Antibody mutations against a Strongyloides UPF0506 protein

The target was a UPF0506 domain-containing protein from Strongyloides, possibly a single domain of it.

Target sequence: MITLFLLASITIVNSKRYCGSQLKNFVAKTCGFAGEPTPCLKNNAENDLDELCCKNSCTINDVKRECCWTKSCLDRCYPGKKYNSGQVW

Starting antibody Fv, numbered sequentially along each chain: VH: QVQLQQPGAELVRPGASVKLSCKASGYDYNSDKVNWFKQRPDQGLEWIGRIWEVYNIIHYNQKFKDKAILTVDRSSSTAYMQLSSLTSEDSAVYYCTRKVYGDEPPQWIYYWGQGTSVTVSS VL: DVVMTQTPLSLPVSLGDQASISCRSSQTVESFFGTTDVHWYLQKPGQSPKLLIYKVSNRASGVPDRFSGSGSGTDFTLKISRVEAEDLGVYFCSQYLESDITFGGGTKLEIK

Structure prediction before any mutation:
Amino acid sequence: MITLFLLASITIVNSKRYCGSQLKNFVAKTCGFAGEPTPCLKNNAENDLDELCCKNSCTINDVKRECCWTKSCLDRCYPGKKYNSGQVW
Amino acid sequence: QVQLQQPGAELVRPGASVKLSCKASGYDYNSDKVNWFKQRPDQGLEWIGRIWEVYNIIHYNQKFKDKAILTVDRSSSTAYMQLSSLTSEDSAVYYCTRKVYGDEPPQWIYYWGQGTSVTVSS
Amino acid sequence: DVVMTQTPLSLPVSLGDQASISCRSSQTVESFFGTTDVHWYLQKPGQSPKLLIYKVSNRASGVPDRFSGSGSGTDFTLKISRVEAEDLGVYFCSQYLESDITFGGGTKLEIK
């Protein structure tokens, strides 16, 4: 009887696989900024997130690491908006 | 400036193994990816694989899955590639690259090592 | 695997000529995020490759404006409007789709 083994294999998993539109939506929700329709990410983060989250699995914290709210990032992502560094609004 | 230090040359015998190193200097960023490439004069560039050590993810080109083993020593900022069961087909220049994020466009730069020339001869 | 077919293999030119190098992929090289990671490199003898053009059409820092990249879908082109001696070497296109990296076979730009 392997009943105890099955109970020991039930753990809370805080990582999940996200691909395609599911990944895009997860990133948009996690890295959302100031009502902008698209999130601002570190440059080239999309390829890293696809590899990590779709080909493997990732947590919300893994995605948060790729959000970028520095002045340099915000100027790149939202030209002309003149957001300040580190300020959410 | 960031530089990737690779040995200039390795002379090895058929059937042996060799362990190639790629040491970052001037920059110690342990979360970046390290890619390895093979270049033969007549064959262009081939991607061997990539190690993303912080996530314990290693992705090999299927062609090199049984040929190469990628590792990283965090304490020395040195990536390694071991090539096994060497043949004349393994004679090539081997490059390592590391992706470094910065403020200059494209805001990510692949730094290339100088390459290690591996010669397999009896 | 995505195959990058690069033509021509050798491109003899006179200084001041326009040069055009083609790279064709075996499938569309566009990520789900809408990015196209096709890059161009120049490798001079005895040196490692150096980035010239990234994401189809963007010049890397320090690259002269006589270099331009274009293309979409499966067809990509590098143009040099007026070839100079410092432009001689081997040009490679590359792509990065779904974490795999492949290169074209190279184009040697040389003086005729």

All structures and binding effects described here were predicted by computation, and none was measured.

Round 1. Heavy Y101L in CDR-H3 was paired with light S99R in CDR-L3. The starting design, the first parent, had no reliable pose, so neither old residue had known contacts. Computed binding went down. Trading a ring for an aliphatic side chain and adding a positive charge left the placement uncertain, and the parent was kept.

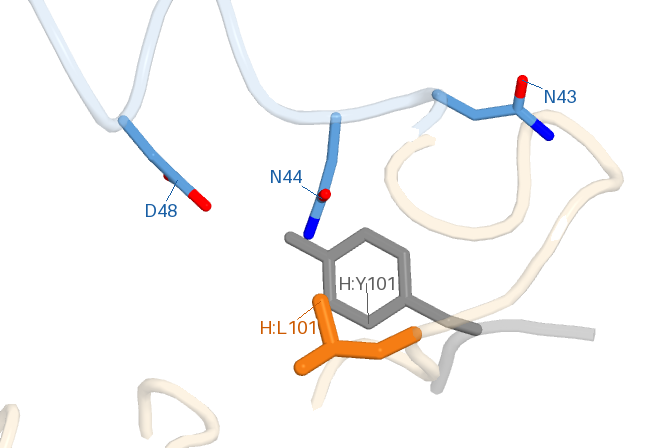
Heavy Y101L is shown with target Asn43, Asn44 and Asp48, with the old side chain gray, the new one orange and target residues blue. Here and below, any dashes link polar atoms that lie close in one sampled model; the text counts only contacts that most of the models share.

Round 2. Heavy Y55R in CDR-H2 and light F32R in CDR-L1 replaced two aromatic residues, both without assignable partners, with arginine. The variant scored below the parent. It too lacked a dependable pose, so no contact explained the result.

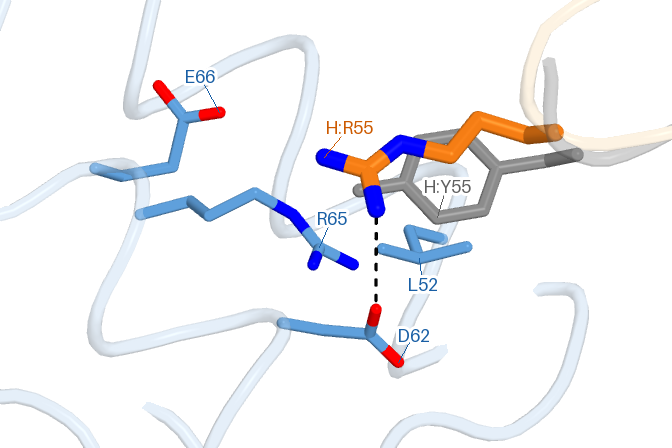
Heavy Y55R is shown with target Leu52, Asp62, Arg65 and Glu66.

Round 3. The same two unplaced rings became leucines through heavy Y55L and light F32L. The result was a predicted loss, again without a settled pose. Since neither charged nor aliphatic replacements helped, at least one ring may have mattered for its shape.

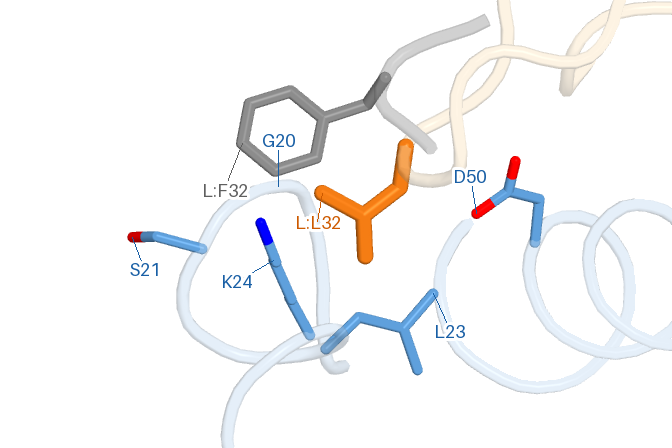
Light F32L is shown with target Gly20, Ser21, Leu23, Lys24 and Asp50.

Round 4. Heavy K33Y in CDR-H1 and heavy K99Q in CDR-H3 removed two positive charges whose partners were unknown. Computed binding fell, and the starting design remained the parent. The pose stayed unresolved, leaving the cause open.

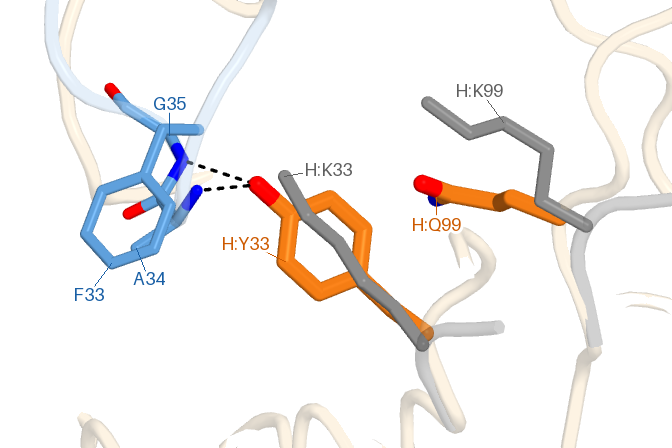
Heavy K33Y and K99Q are shown with target Phe33, Ala34 and Gly35, with the old binder laid onto the new pose.

Round 5. Heavy V54L lengthened a CDR-H2 side chain, and heavy P106D replaced a CDR-H3 proline with an acid; neither old residue had established contacts. Computed binding went up, and both mutations were carried forward. A credible pose emerged, in which heavy Leu54 grazed target Arg65 and heavy Asp106 brushed target Asn43. Such marginal contacts hardly explained the gain. Removing the proline may have let the loop settle differently, but the two effects could not be separated.

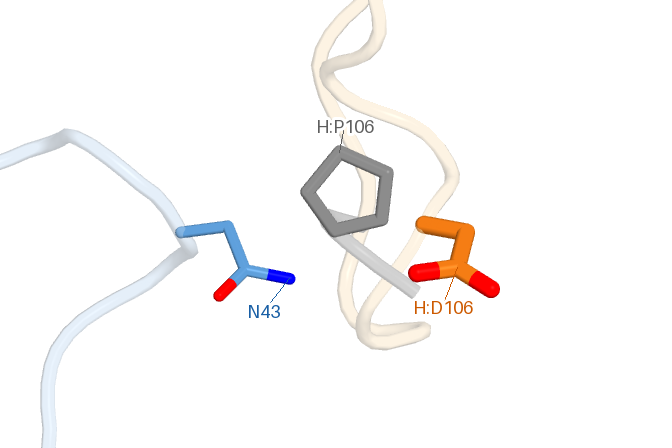
Heavy P106D is shown with target Asn43.

Round 6. Heavy I57R in CDR-H2 changed a residue resting against target Asn56, and light D37F in CDR-L1 changed one hydrogen-bonded to target Asn47. Predicted binding was essentially unchanged, and the parent stayed. Heavy Arg57 added a hydrogen bond to Asn56, light Phe37 lay against target Glu46 and Asn47, and light Ser31 gained a hydrogen bond to Glu46. However, heavy Asp103 and Glu104 lost their bonds to target Thr70 and Asn43, so gains and losses may have cancelled.

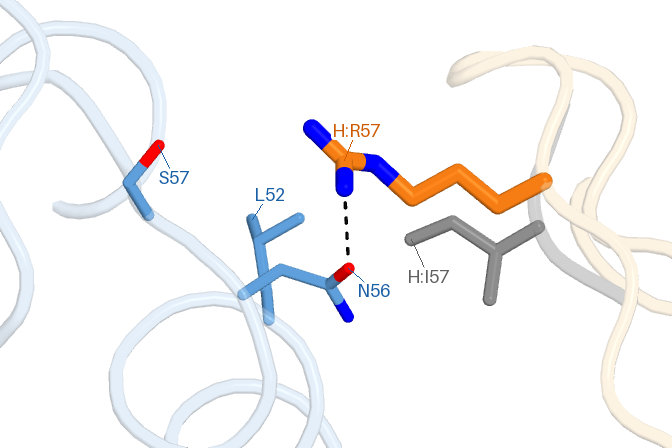
Heavy I57R is shown with target Leu52, Asn56 and Ser57.

Round 7. Heavy W52Y and light F33H altered two aromatic residues. Heavy Trp52, in CDR-H2, had covered target Asp48, Glu51 and Leu52, while light Phe33, in CDR-L1, had met target Leu23, Val27 and Glu46. A large predicted loss followed, and the pose became unreliable. Tyrosine offers less surface than tryptophan, and histidine is more polar than phenylalanine, so either could have fitted these helical surfaces poorly.

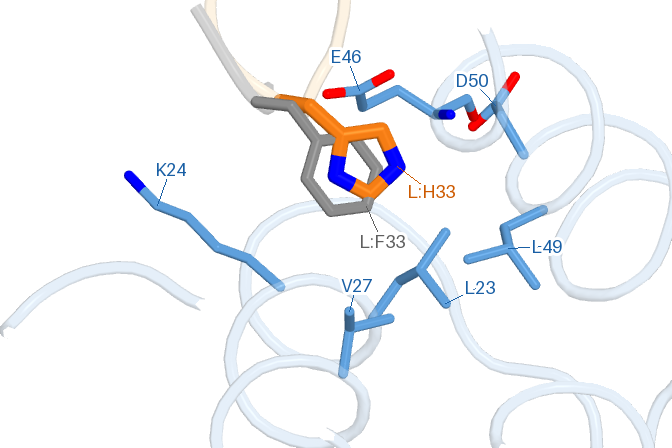
Light F33H is shown with target Leu23, Lys24, Val27, Glu46, Leu49 and Asp50, with the variant laid onto the parent's pose.

Round 8. Heavy R50K and W52K put two lysines into CDR-H2, where Arg50 had formed a salt bridge with target Glu51 and Trp52 had lain across target Asp48, Glu51 and Leu52. Computed binding dropped sharply, and no trustworthy pose remained. Positive charge alone seemed insufficient at this acidic patch: lysine has neither the broad face of tryptophan nor the forked hydrogen-bonding group of arginine.

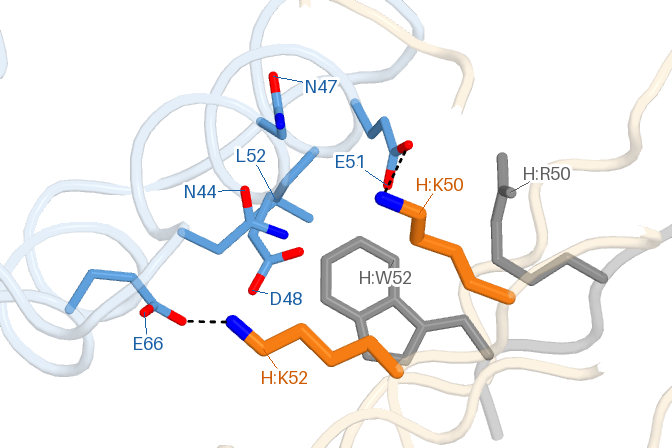
Heavy W52K and R50K are shown with target Asn44, Asn47, Asp48, Glu51, Leu52 and Glu66.

Round 9. Heavy K33I replaced a lysine that formed salt bridges with target Asp48 and Glu51, while heavy H59Q in CDR-H2 replaced a histidine that only skimmed Glu51. The variant scored far below the parent and could not be placed with confidence. The lysine was the likelier cause, because isoleucine cannot balance two carboxylates, although neither mutation was tested alone.

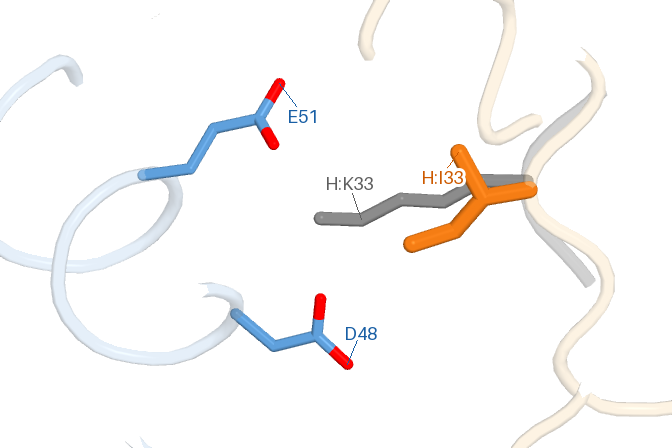
Heavy K33I is shown with target Asp48 and Glu51, with the variant laid onto the parent's pose.

Round 10. Heavy R50K was combined with heavy W52N, changing the salt bridge to target Glu51 and the ring over target Asp48, Glu51 and Leu52. The predicted loss was large, with no stable placement. Tyrosine, lysine and asparagine at heavy position 52 had now all accompanied steep declines, which suggested a need for the large indole ring. The cost of R50K itself remained unknown.

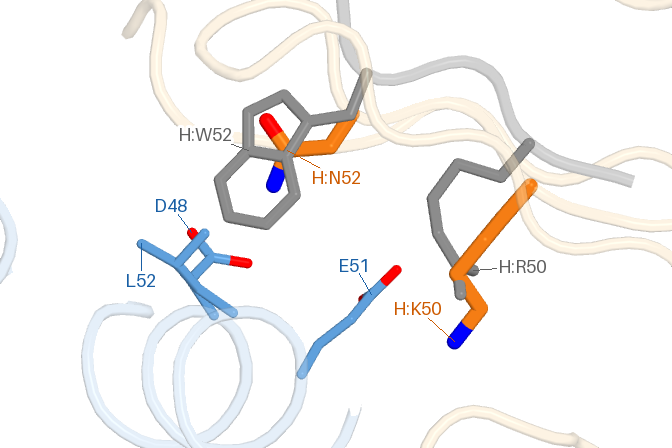
Heavy W52N and R50K are shown with target Asp48, Glu51 and Leu52.

Round 11. Heavy Y55L was paired with light T35K in CDR-L1. Heavy Tyr55 had rested on target Leu52 and Asp62 and hydrogen-bonded to target Arg65; light Thr35 had touched target Glu46. Computed binding went down steeply, and the pose was no longer defined. Leucine lacks both the ring and the hydroxyl of tyrosine, a plausible cause consistent with rounds 2 and 3. The lysine might also have been too long for its site, despite the nearby acid.

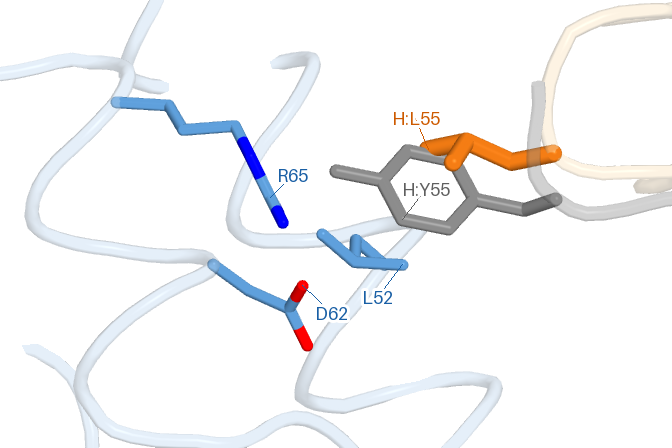
Heavy Y55L is shown with target Leu52, Asp62 and Arg65.

Round 12. Heavy K33Y and R50Y placed tyrosines where the lysine had paired with target Asp48 and Glu51 and the arginine with Glu51. This design scored far below the parent and had no convincing pose. Neutral rings probably left the two acids without countercharges, in keeping with the declines in rounds 4 and 9, which also removed heavy Lys33.

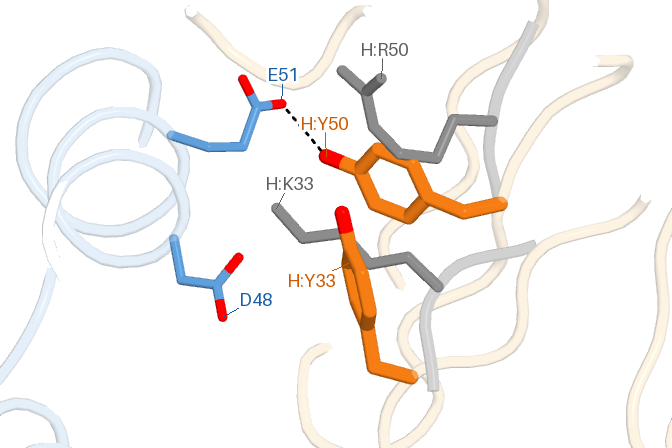
Heavy K33Y and R50Y are shown with target Asp48 and Glu51.

Round 13. Heavy Q107S shortened a CDR-H3 residue with no consistent target contact, and light D37F replaced the aspartate bonded to target Asn47. The pair gave a predicted gain and became the parent. Heavy Ser107 hydrogen-bonded to target Asn43, and light Phe37 lay against target Glu46 and Asn47. Light Ser31 gained a bond to Glu46, while light Phe32 left target Gly20 and took over target Leu23 from light Phe33. Removing an acid beside Glu46 may have helped, but D37F had brought no net gain in round 6, so its companion mutation apparently mattered.

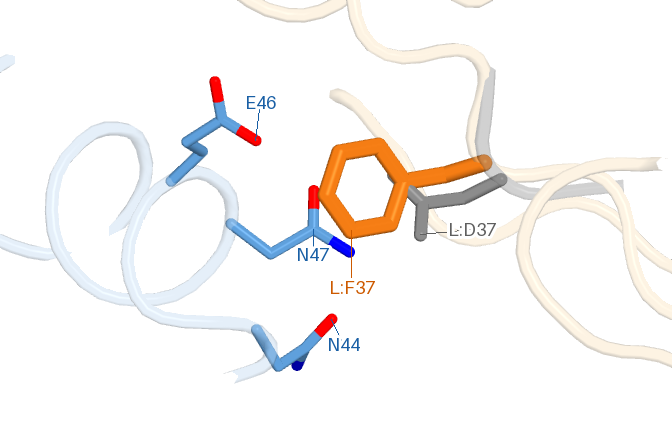
Light D37F is shown with target Asn44, Glu46 and Asn47.

Round 14. Heavy W108G in CDR-H3 was combined with light Y96D in CDR-L3. Heavy Trp108 had packed against target Asn43 and Asn44 and bonded to the Asn43 backbone, while the backbone of light Tyr96 had bonded to target Asn47. Computed binding fell markedly. The pose shifted, with heavy Gly108 scarcely reaching Asn44 and light Asp96 hydrogen-bonding to Asn43 and Asn44. Heavy Lys99 lost its salt bridge to target Asp48, and light Ser31 and Phe32 lost some packing. The new polar bonds probably could not replace the support of two large rings.

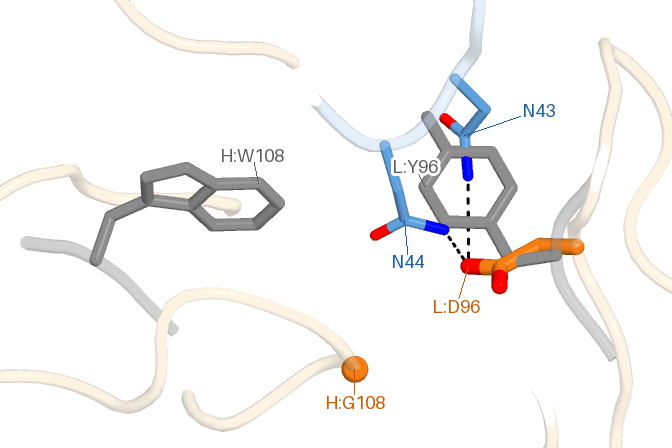
Light Y96D and heavy W108G are shown with target Asn43 and Asn44, with the old binder laid onto the new pose.

Round 15. Heavy Y101H changed a tyrosine without a lasting target contact, and light E98S in CDR-L3 changed a glutamate that formed a salt bridge with target Lys55. The variant scored above the parent, and both mutations were kept. Heavy His101 only brushed target Asn44 and Asp48, whereas light Ser98 hydrogen-bonded to target Asp50 and nestled against Asp50 and Glu51. Heavy Lys33 and the light Leu97 backbone gained bonds to target Asn47, although some packing was lost elsewhere. Relief of repulsion beside the two acids may have outweighed the lost salt bridge, but the histidine could also have contributed.

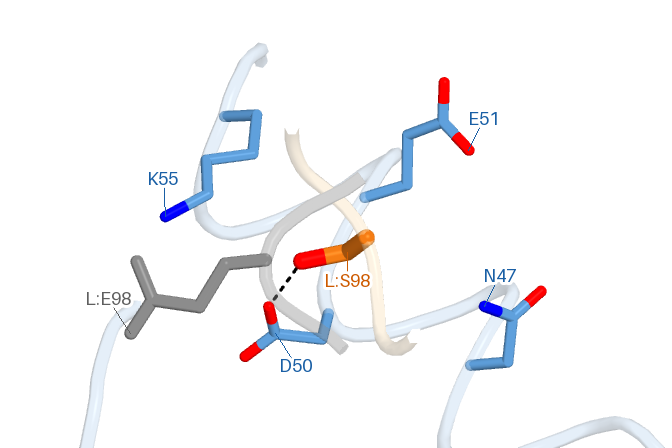
Light E98S is shown with target Asn47, Asp50, Glu51 and Lys55.

Round 16. Heavy I57R replaced the isoleucine against target Asn56, and light S31T added a methyl group to the CDR-L1 serine bonded to target Glu46. There was a large predicted loss, and the parent was retained. Both residues kept their contacts, and heavy Arg57 added a bond to the backbone of target Ser57. Heavy His101 gained a bond to target Glu66, but heavy Lys33 and light Leu97 lost theirs to target Asn47, and Leu97 left target Asp50. Peripheral gains may have come at the expense of the center, though the contacts did not fully explain so steep a fall.

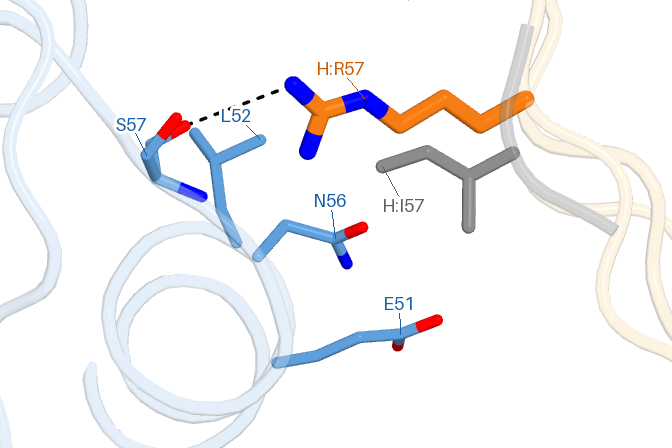
Heavy I57R is shown with target Glu51, Leu52, Asn56 and Ser57.

The best design came from round 15 and carried heavy V54L, Y101H, P106D and Q107S with light D37F and E98S. Its computed binding was far above that of the start, and its interface was modelled with moderate confidence.

Final sequences: VH: QVQLQQPGAELVRPGASVKLSCKASGYDYNSDKVNWFKQRPDQGLEWIGRIWELYNIIHYNQKFKDKAILTVDRSSSTAYMQLSSLTSEDSAVYYCTRKVHGDEPDSWIYYWGQGTSVTVSS VL: DVVMTQTPLSLPVSLGDQASISCRSSQTVESFFGTTFVHWYLQKPGQSPKLLIYKVSNRASGVPDRFSGSGSGTDFTLKISRVEAEDLGVYFCSQYLSSDITFGGGTKLEIK

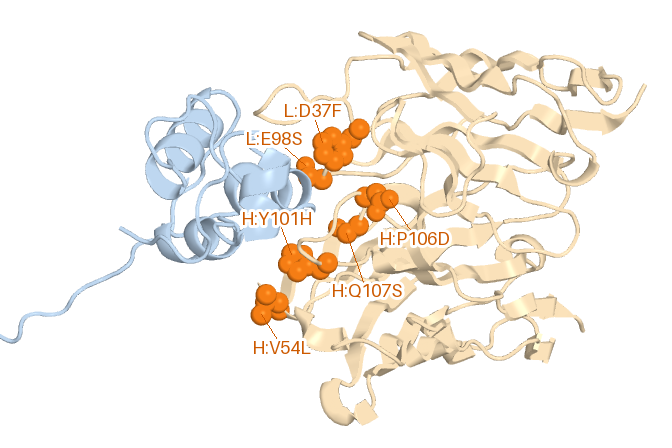
The whole final complex is shown with the target pale blue, the binder pale orange and side chains that differ from the start as orange spheres.

The predictions favored a binder built around the target's acidic helical stretch from Glu46 to Leu52. Positive side chains suited its center, with heavy Lys33 pairing with target Asp48 and Glu51 and heavy Arg50 with Glu51. Target Asn47 took hydrogen bonds from heavy Lys33, heavy Lys99 and the light Leu97 backbone. Small hydroxyl side chains served the other acids, with light Ser31 and Thr35 at target Glu46 and light Ser98 at target Asp50.

Aromatic residues supplied much of the packing. Heavy Trp52 covered target Asp48, Glu51 and Leu52, heavy Tyr55 reached target Leu52 and Arg65, and heavy Trp108 lay against target Asn44 and Asn47. Light Phe32 and Phe33 together covered a largely hydrophobic patch including target Leu23, Val27, Pro39, Leu41 and Leu49, while light Phe37 met target Glu46.

Because mutations always came in pairs, these preferences remained inferences. The predictions argued against shrinking the established aromatic contacts, neutralizing heavy Lys33 and Arg50, or trading central hydrogen bonds for peripheral ones, and they leaned toward neutral residues over acids at light positions 37 and 98.